The target is a TIGR03618 family F420-dependent PPOX class oxidoreductase from an unclassified Streptomyces, possibly a single domain of the protein.

Target sequence: MFSEEVVALLSKRVTGVITTLLPDGSPHSVIAGVVIEGDELVSHTGPGARRLDNLRADPRINIIAIDPETPMRYLEVRGTAVIEETRGAELVQTFKDHAEKYDLPEEAGRVAPEATVVKIRVTPKKIGYHDLDPSRMGPERLQNRRS

Starting binder, a 94-residue minibinder: GKSAAEQTLELFLEFVAKTTKLTKEQKKKRKKRRKKGDEDEDDDLDDELEALVNAAFVAAAAGIEGDAEVSARALEMLRELMEAINAFAARLRR

The predicted pose of the binder on its target:
């Protein structure tokens, strides 16, 4: 279960820096949208994204999400990912569900029956929430910066 | 007439369909270039396509979920991305 601070940050329609591992172990990063679904994080992309090939070979994933209201507040999630592809009728139904939520016309979901969208579902293993604003840091935290 | 959010969704779905097709075309061109030894160009093309797709997903989310001002700006950005993906497709087919 995500903490209230993490939920509050992610509910702001954030984008995150998503890092996956290339075959030689080098990091590869992109910016993509990230949302909460239950106890997991979800990001969507097209079927040709390099991070999909990376995740199929090595499921480790890292996500940095920066609060759009201040760069002093950010979240890091380390975890593993599974990939789910959505096509045709299933994709149309997904957009129909969004249309009902956002009061979109029903015909909007009929535009692209052949389209493919890929869901990356992330199971967190470690979550780091950071609020670096000095006005929100206690005196004890500032004292710990002594050399 | 159609709202900005409806136009955003329709244009986004058109974008996704086009990139699905381009992904298949890029895979076919990748096989041909690997026979010629042009693997570095494959990485650049893959990165460019991924960047365009990522930008479109971000713009679509903003256009569907934002207020009227945010949705209008997101729709304009998605139109620019559609022009960019059409240019990418033309370059891929040369």
């Amino acid at each position: 279960m995500f903490s209230e601070e993490v939920v509050a940050l992610l509910s702001k329609r954030v984008t995150g820096v998503i890092t996956t591992l290339l075959p030689d172990g080098s990091p590869h990063s992109v910016i993509a949208g990230v949302v909460i679904e239950g106890d997991e994080l979800v990001s969507h992309t097209g079927p040709g994204a390099r991070r999909l090939d990376n995740l199929r070979a090595d499921p480790r994933i890292n996500i940095i999400a920066i609060d759009p209201e201040t760069p002093m507040r950010y979240l890091e999630v380390r975890g593993t990912a599974v990939i789910e592809e959505t096509r045709g009728a299933e994709l149309v139904q997904t957009f129909k569900d969004h249309a009902e939520k956002y009061d979109l016309p029903e015909e909007a979901g009929r535009v692209a029956p052949e389209a493919t969208v890929v869901k990356i579902r992330v199971t967190p293993k470690k979550i780091g929430y950071h609020d670096l604003d000095p006005s929100r840091m206690g005196p004890e935290r500032l004292q710990n910066r002594r050399s | 007439g159609k709202s900005a959010a409806e136009q955003t969704l329709e244009l986004f779905l058109e974008f996704v369909a086009k990139t699905t097709k381009l992904t298949k075309e890029q895979k076919k061109k990748r096989k041909k270039r690997r026979k010629k030894g042009d693997e570095d160009e494959d990485d650049d093309l893959d990165d460019e396509l991924e960047a365009l797709v990522n930008a479109a997903f971000v713009a679509a989310a903003a256009g569907i979920e934002g207020d009227a001002e945010v949705s209008a700006r997101a729709l304009e950005m998605l139109r620019e991305l559609m022009e960019a993906i059409n240019a990418f497709a033309a370059r891929l087919r040369r």

The binder meets the target with two helices. Its first helix lies against target F95 and V111 and reaches the loop residues A115, T116 and P47. Its second helix crosses the target strands bearing T15, V30, H44 and T45, and sets acidic side chains against the target arginines R13, R50 and R51. All structures and binding effects described here are model predictions, not experimental findings.

Each variant is made from the current lead, which at first is the starting design. Changes always refer to binder residues.

## Variant 1: L9W and V16W

In the first helix, L9 rests on target F95 and V16 on target A115. Both become tryptophan. The resulting complex is predicted to be far weaker than that of the current lead, and the changes are dropped. The model cannot place this binder reliably. One or both indole rings may be too large for the space between helix and target.

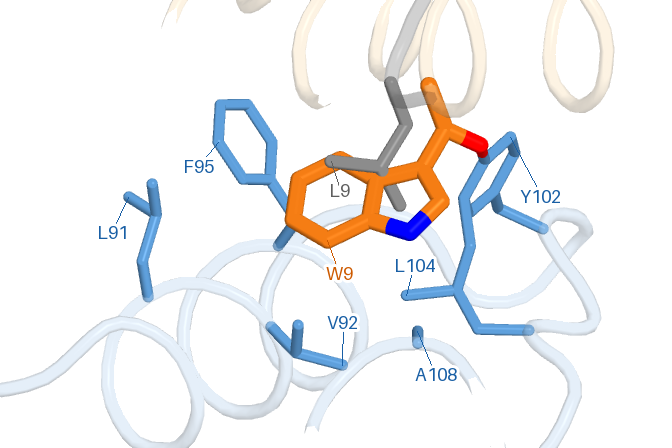
L9W near target V92, F95 and L104, with the old side chain gray, the new one orange and target residues blue. Only one of the repeated predictions is pictured each time, with dashes for its possible hydrogen bonds; only those that persist from model to model count as bonds in the text.

## Variant 2: E10R and E50S

E10 has no consistent partner on the target. E50, in the second helix, lies against target V30 and A49, hydrogen bonds to the R50 backbone and forms a salt bridge with R51. With E10R and E50S in place, the binder roughly matches the current lead in predicted binding, so the lead stands.

S50 keeps only the contact with target A49, while R10 pairs with target E107 and binder L9 reaches target L104. Gains on one helix may offset losses on the other.

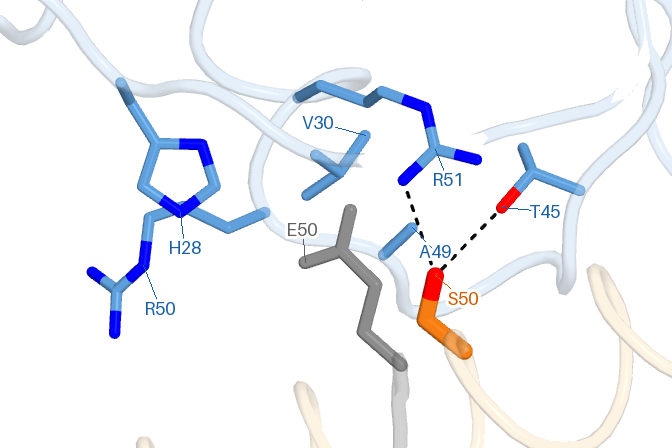
E50S beside target V30, A49, R50 and R51.

## Variant 3: F15H

F15 sits in the first helix and makes no regular contact with the target. The F15H variant is computed to be much the weaker binder and is set aside. It has no dependable docked position, and target contacts do not explain the loss. Phenylalanine may support the binder's own fold in a way that the more polar histidine cannot.

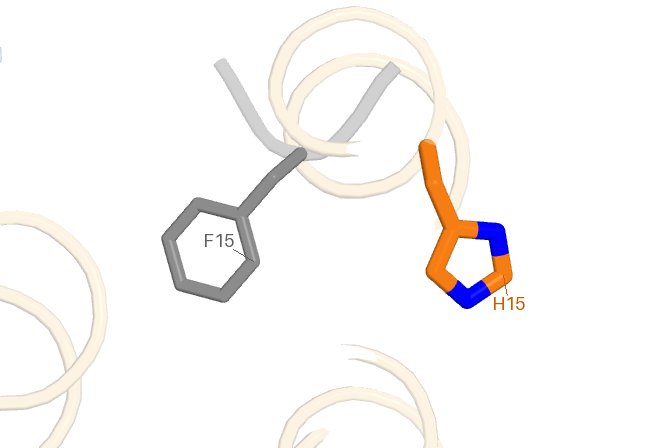
F15H, with the variant laid onto the earlier design's pose and no target residue close enough to draw.

## Variant 4: T23V and E65Q

T23 touches target P47, and E65 lies along target R13 in a salt bridge. Given T23V and E65Q, the model expects diminished binding, and neither change is kept. The binder's placement becomes uncertain. Both changes roughly preserve size, so the lost hydroxyl or the lost charge is a more likely cause than crowding.

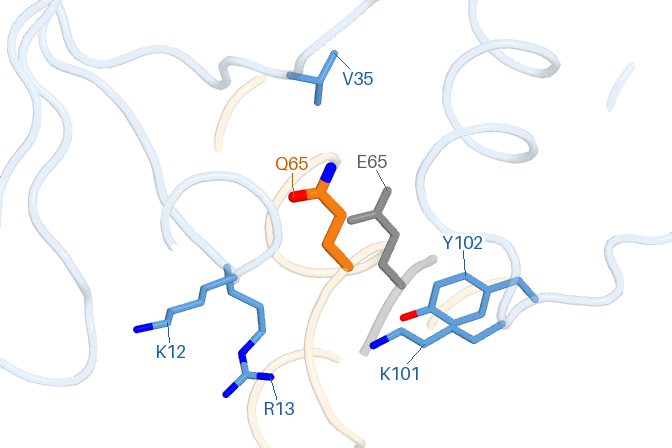
E65Q near target K12, R13 and Y102.

## Variant 5: D46S and E50L

D46 only grazes target R50, while E50 engages target V30, A49, R50 and R51. The complex with the D46S and E50L variant is predicted to be much looser than the current lead's, which stays. No trustworthy binding geometry emerges.

Two acids disappear beside a pair of target arginines, and leucine brings hydrophobic bulk to a polar spot. Since serine at position 50 is tolerated alongside E10R, the loss of that glutamate alone may not be the explanation.

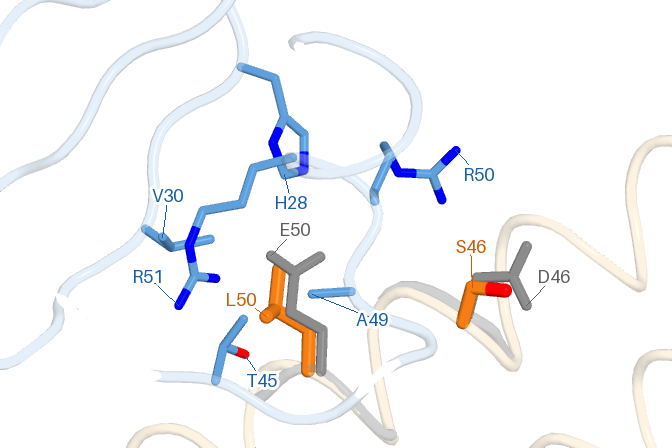
E50L and D46S near target A49, R50 and R51, with the variant laid onto the earlier design's pose.

## Variant 6: L9M and N54D

L9 lies on target F95, and N54, in the second helix, hydrogen bonds to target R51. With L9M and N54D in place, the binder is predicted to outperform the current lead, and it becomes the new lead.

M9 keeps the F95 contact. D54 forms a salt bridge with target R51 and adds a hydrogen bond to target T45, while binder A17 settles against target A115. Aspartate offers nearly the shape of asparagine with a charge that complements arginine, though this pair of changes cannot show how the credit divides.

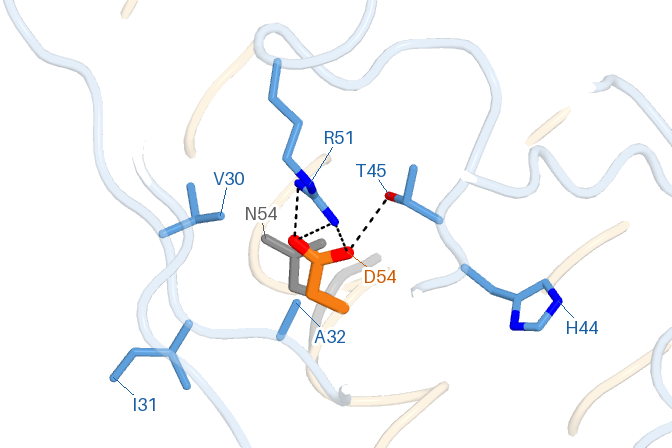
N54D among target V30, H44, T45 and R51.

## Variant 7: D54R

D54 bonds to both target T45 and R51. The D54R variant, built from the current lead, is by far the weaker binder in the model and is discarded. It finds no convincing position on the target. A long, positive side chain facing R51 probably replaces attraction with repulsion and may crowd the site as well.

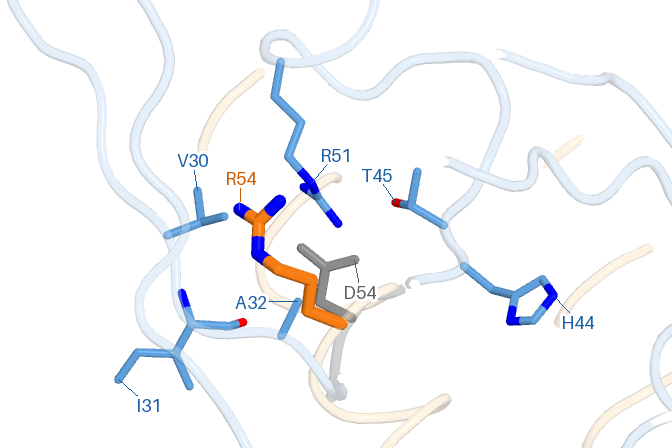
D54R near target T45 and R51, with the variant laid onto the earlier design's pose.

## Variant 8: D47M and V53I

D47 forms a salt bridge with target R50, and V53 just brushes target T45 and G46. Given D47M and V53I, binding is expected to decline, so the lead is unchanged.

M47 finds no lasting partner, I53 remains as marginal as the valine, and binder A17 leaves target A115. The missing salt bridge is a plausible cause, although neither change is tested alone.

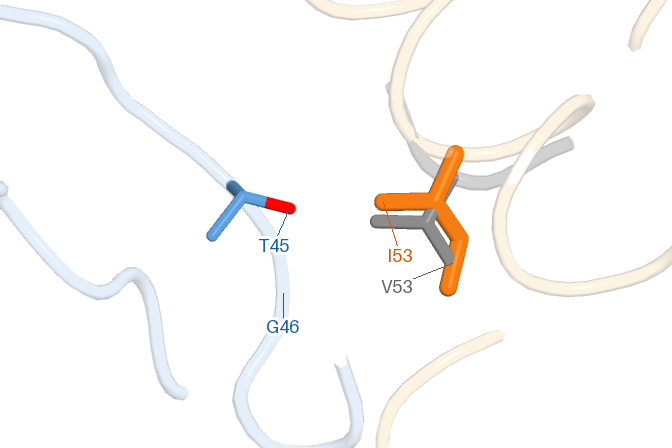
V53I beside target T45 and G46.

## Variant 9: D54N

D54N restores the starting residue at the position that meets target T45 and R51, leaving M9 in place. This variant is predicted to bind the target less tightly than the current lead, and D54 stays.

N54 still hydrogen bonds to R51, but the salt bridge and the T45 bond are gone. This single change isolates the value of the aspartate. The order at this position, acidic over neutral over basic, suggests that charge complementarity is at work.

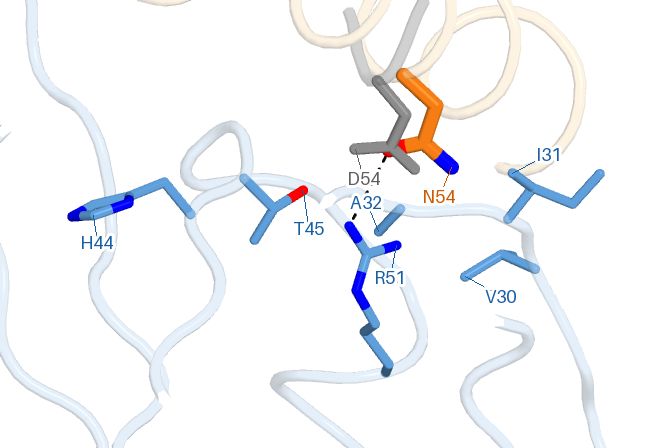
D54N next to target H44, T45 and R51.

## Variant 10: D43A and E65T

D43 lies against target R50 in a salt bridge, and in the current lead E65 rests on target R13 and Y102. With D43A and E65T in place, the binder underperforms the lead in the prediction and is not retained.

A43 scarcely reaches R50, and T65 keeps R13 but loses Y102. Both replacements are shorter and uncharged, so lost reach or weaker attraction to the arginines could account for the decline.

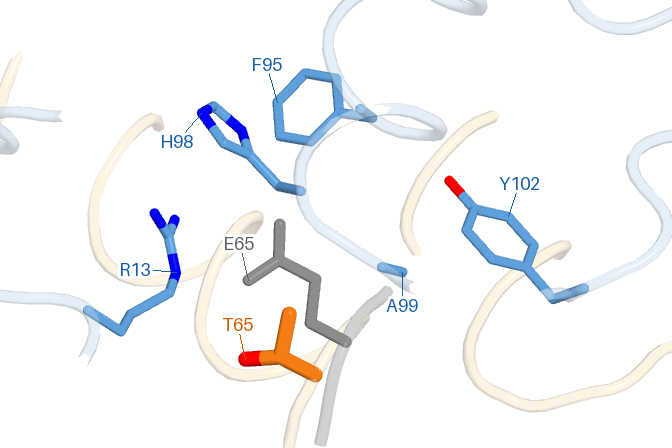
E65T near target R13, H98 and Y102.

## Variant 11: F12I and L13M

In the current lead, F12 has no stable target contact and L13 presses on target G109. The variant carrying F12I and L13M is modelled as the weaker binder and goes no further.

I12 also stays clear of the target, while M13 extends to target G88, V92 and V111. Binder V58 gains target A32, the backbone of binder I64 hydrogen bonds to target Y102, and binder A17 loses target A115. New contacts need not mean a better fit: methionine may shift the helix, or isoleucine may disturb the binder's internal packing.

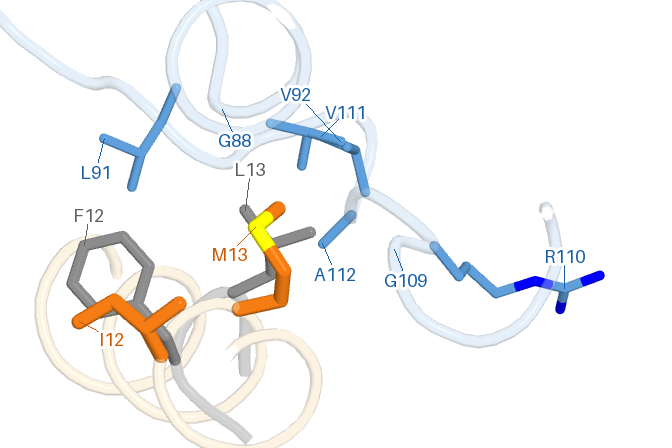
L13M and F12I, with target G88, V92, G109 and V111.

## Variant 12: I64V

I64, in the second helix, touches target F95. Given I64V, the model expects essentially unaltered binding, and the lead keeps its isoleucine. The shorter valine no longer holds a regular target contact, which suggests that this one contributes little in the present arrangement.

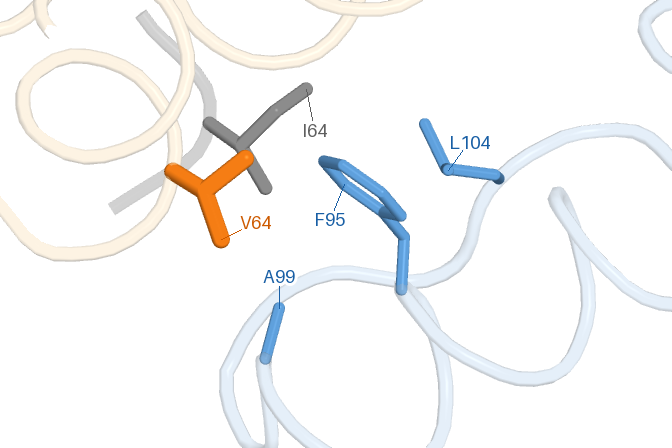
I64V near target F95, A99 and L104.

## Variant 13: L13A

L13, whose side chain meets target G109, is trimmed to alanine. The complex with the L13A variant is predicted to be far tighter than the current lead's, and this variant takes over as lead.

A13 nestles against target F95 and V111. Binder M9 gains target H98 and G109, and the backbone of binder E10 hydrogen bonds to that of target A108, while binder V16 and A17 let go of target A115. Leucine seems to have held the helix away from the target loop, and a methyl group probably allows an approach close enough for the backbones to meet.

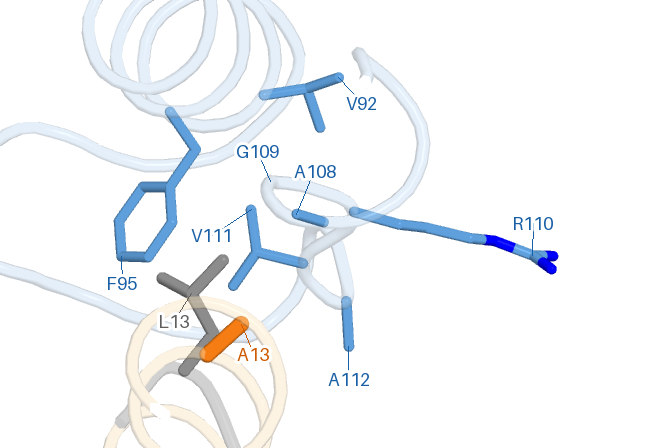
L13A among target F95, A108, G109 and V111.

## Variant 14: L49F and A60G

L49 and A60 belong to the second helix, and neither contacts the target consistently. With L49F and A60G in place, the binder outperforms the current lead in computed binding, and both changes are carried forward.

Neither F49 nor G60 engages the target, so the contacts leave the gain unexplained. An adjustment in the packing of the binder's own helices is possible, and the two changes cannot be separated.

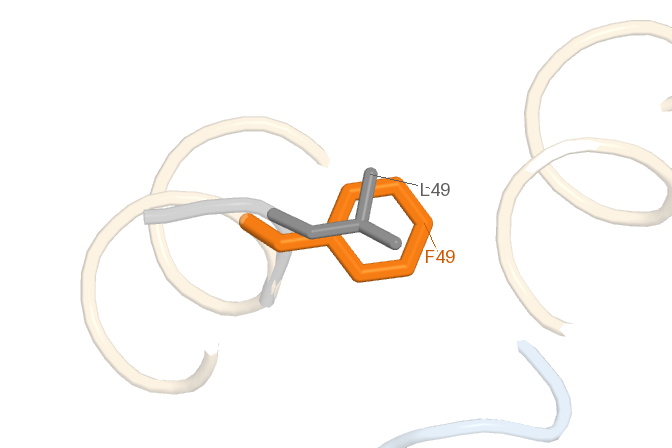
L49F, with no target residue close enough to draw.

## Variant 15: E6A and V58I

E6, early in the first helix, touches target P105, and V58 rests on target T15. The variant with E6A and V58I is predicted to be neither stronger nor weaker than the current lead, which remains.

A6 only skims target L104, P105 and A108. I58 keeps T15 and adds target A32, but the backbone bond from binder E10 to target A108 is lost. These differences may be minor or may cancel.

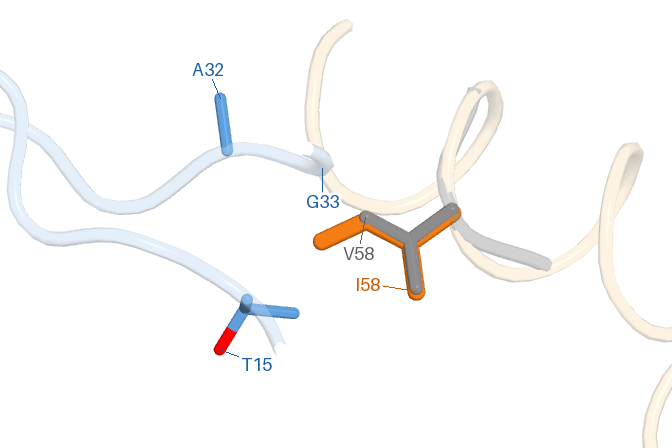
V58I beside target T15, A32 and G33.

## Variant 16: D38K

D38 lies in a binder loop with no persistent target contact. Given D38K, expected binding is about the same, and the change is not adopted. K38 also stays off the target, so the charge reversal is probably too remote to matter.

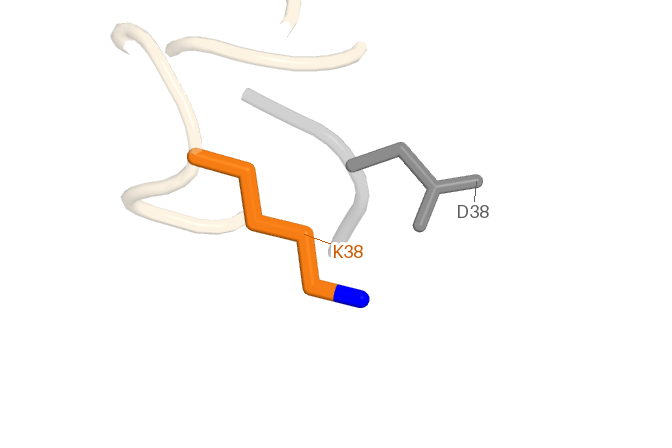
D38K, with the old binder laid onto the new pose and no target residue close enough to draw.

## Variant 17: E6A and R30K

E6 contacts target P105, whereas R30, also in the first helix, has no steady partner on the target. The variant with E6A and R30K is predicted to bind about as tightly as the current lead and does not replace it.

A6 again glances off target L104, P105 and A108, and K30 remains uninvolved. Two neutral outcomes with E6A suggest that the glutamate is dispensable.

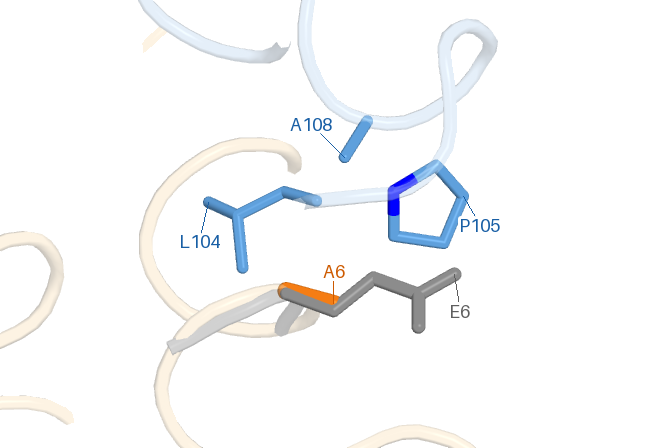
E6A near target L104, P105 and A108.

## Variant 18: M9P and A13V

M9 is enclosed by target F95, H98, A99, L104, A108 and G109, and A13 sits against target F95 and V111. With M9P and A13V in place, the binder is predicted to fall far short of the current lead, and both changes are rejected.

The model gives no reliable arrangement for this complex. Proline removes methionine's reach and tends to disrupt a helix, while valine adds branched bulk where alanine fits closely. Either could be responsible.

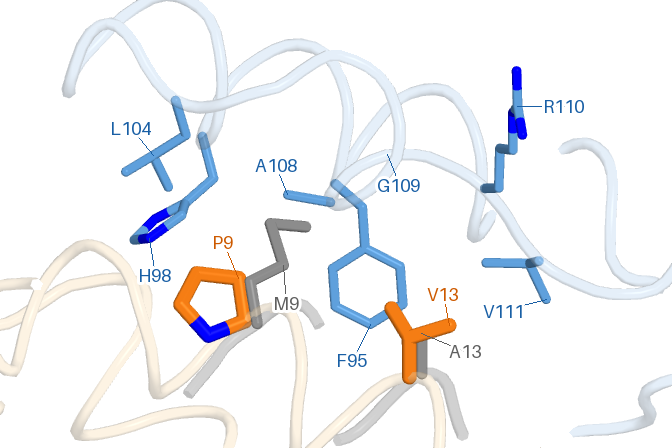
M9P and A13V, with target F95, H98, L104, G109 and V111.

## The resulting design

The best design overall is variant 14, which carries L9M, L13A, L49F, N54D and A60G. It is predicted to bind far better than the starting design, and its interface is modelled with confidence.

Final sequence: GKSAAEQTMELFAEFVAKTTKLTKEQKKKRKKRRKKGDEDEDDDLDDEFEALVDAAFVAGAAGIEGDAEVSARALEMLRELMEAINAFAARLRR

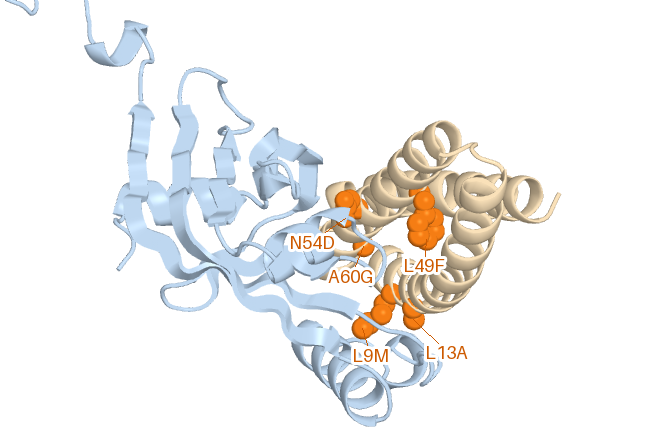
The whole final complex, with the target pale blue, the binder pale orange and side chains that differ from the start shown as orange spheres.

## What this target asks of a binder

On the first helix, the predictions favor a close hydrophobic fit around target F95 and the loop from L104 to V111. Alanine at binder position 13 is the clearest preference, accompanied by a backbone hydrogen bond between binder E10 and target A108. Flexible methionine fits well at position 9, though its advantage over leucine is not isolated. Binder F12 also rests on target F95, and T20 bonds to the target T116 backbone.

On the second helix, the predictions favor acids facing the target's arginines. Aspartate at position 54, meeting target R51 and T45, has the firmest support. Binder D47 and E50 beside target R50, and E65 beside target R13, fit the same pattern, with evidence only from paired changes. Binder F57 on target H44, T45 and V117, and V58 on target T15, supply hydrophobic packing.

Positions 6, 38 and 64 tolerate the changes tried, but distance from the target is no guarantee of freedom: the model prefers F15 to histidine and favors F49 with G60. The predictions argue against a positive charge at 54, more bulk than alanine at 13, the paired tryptophans at 9 and 16, proline at 9 combined with valine at 13, and stripping acids from the face that meets the arginines.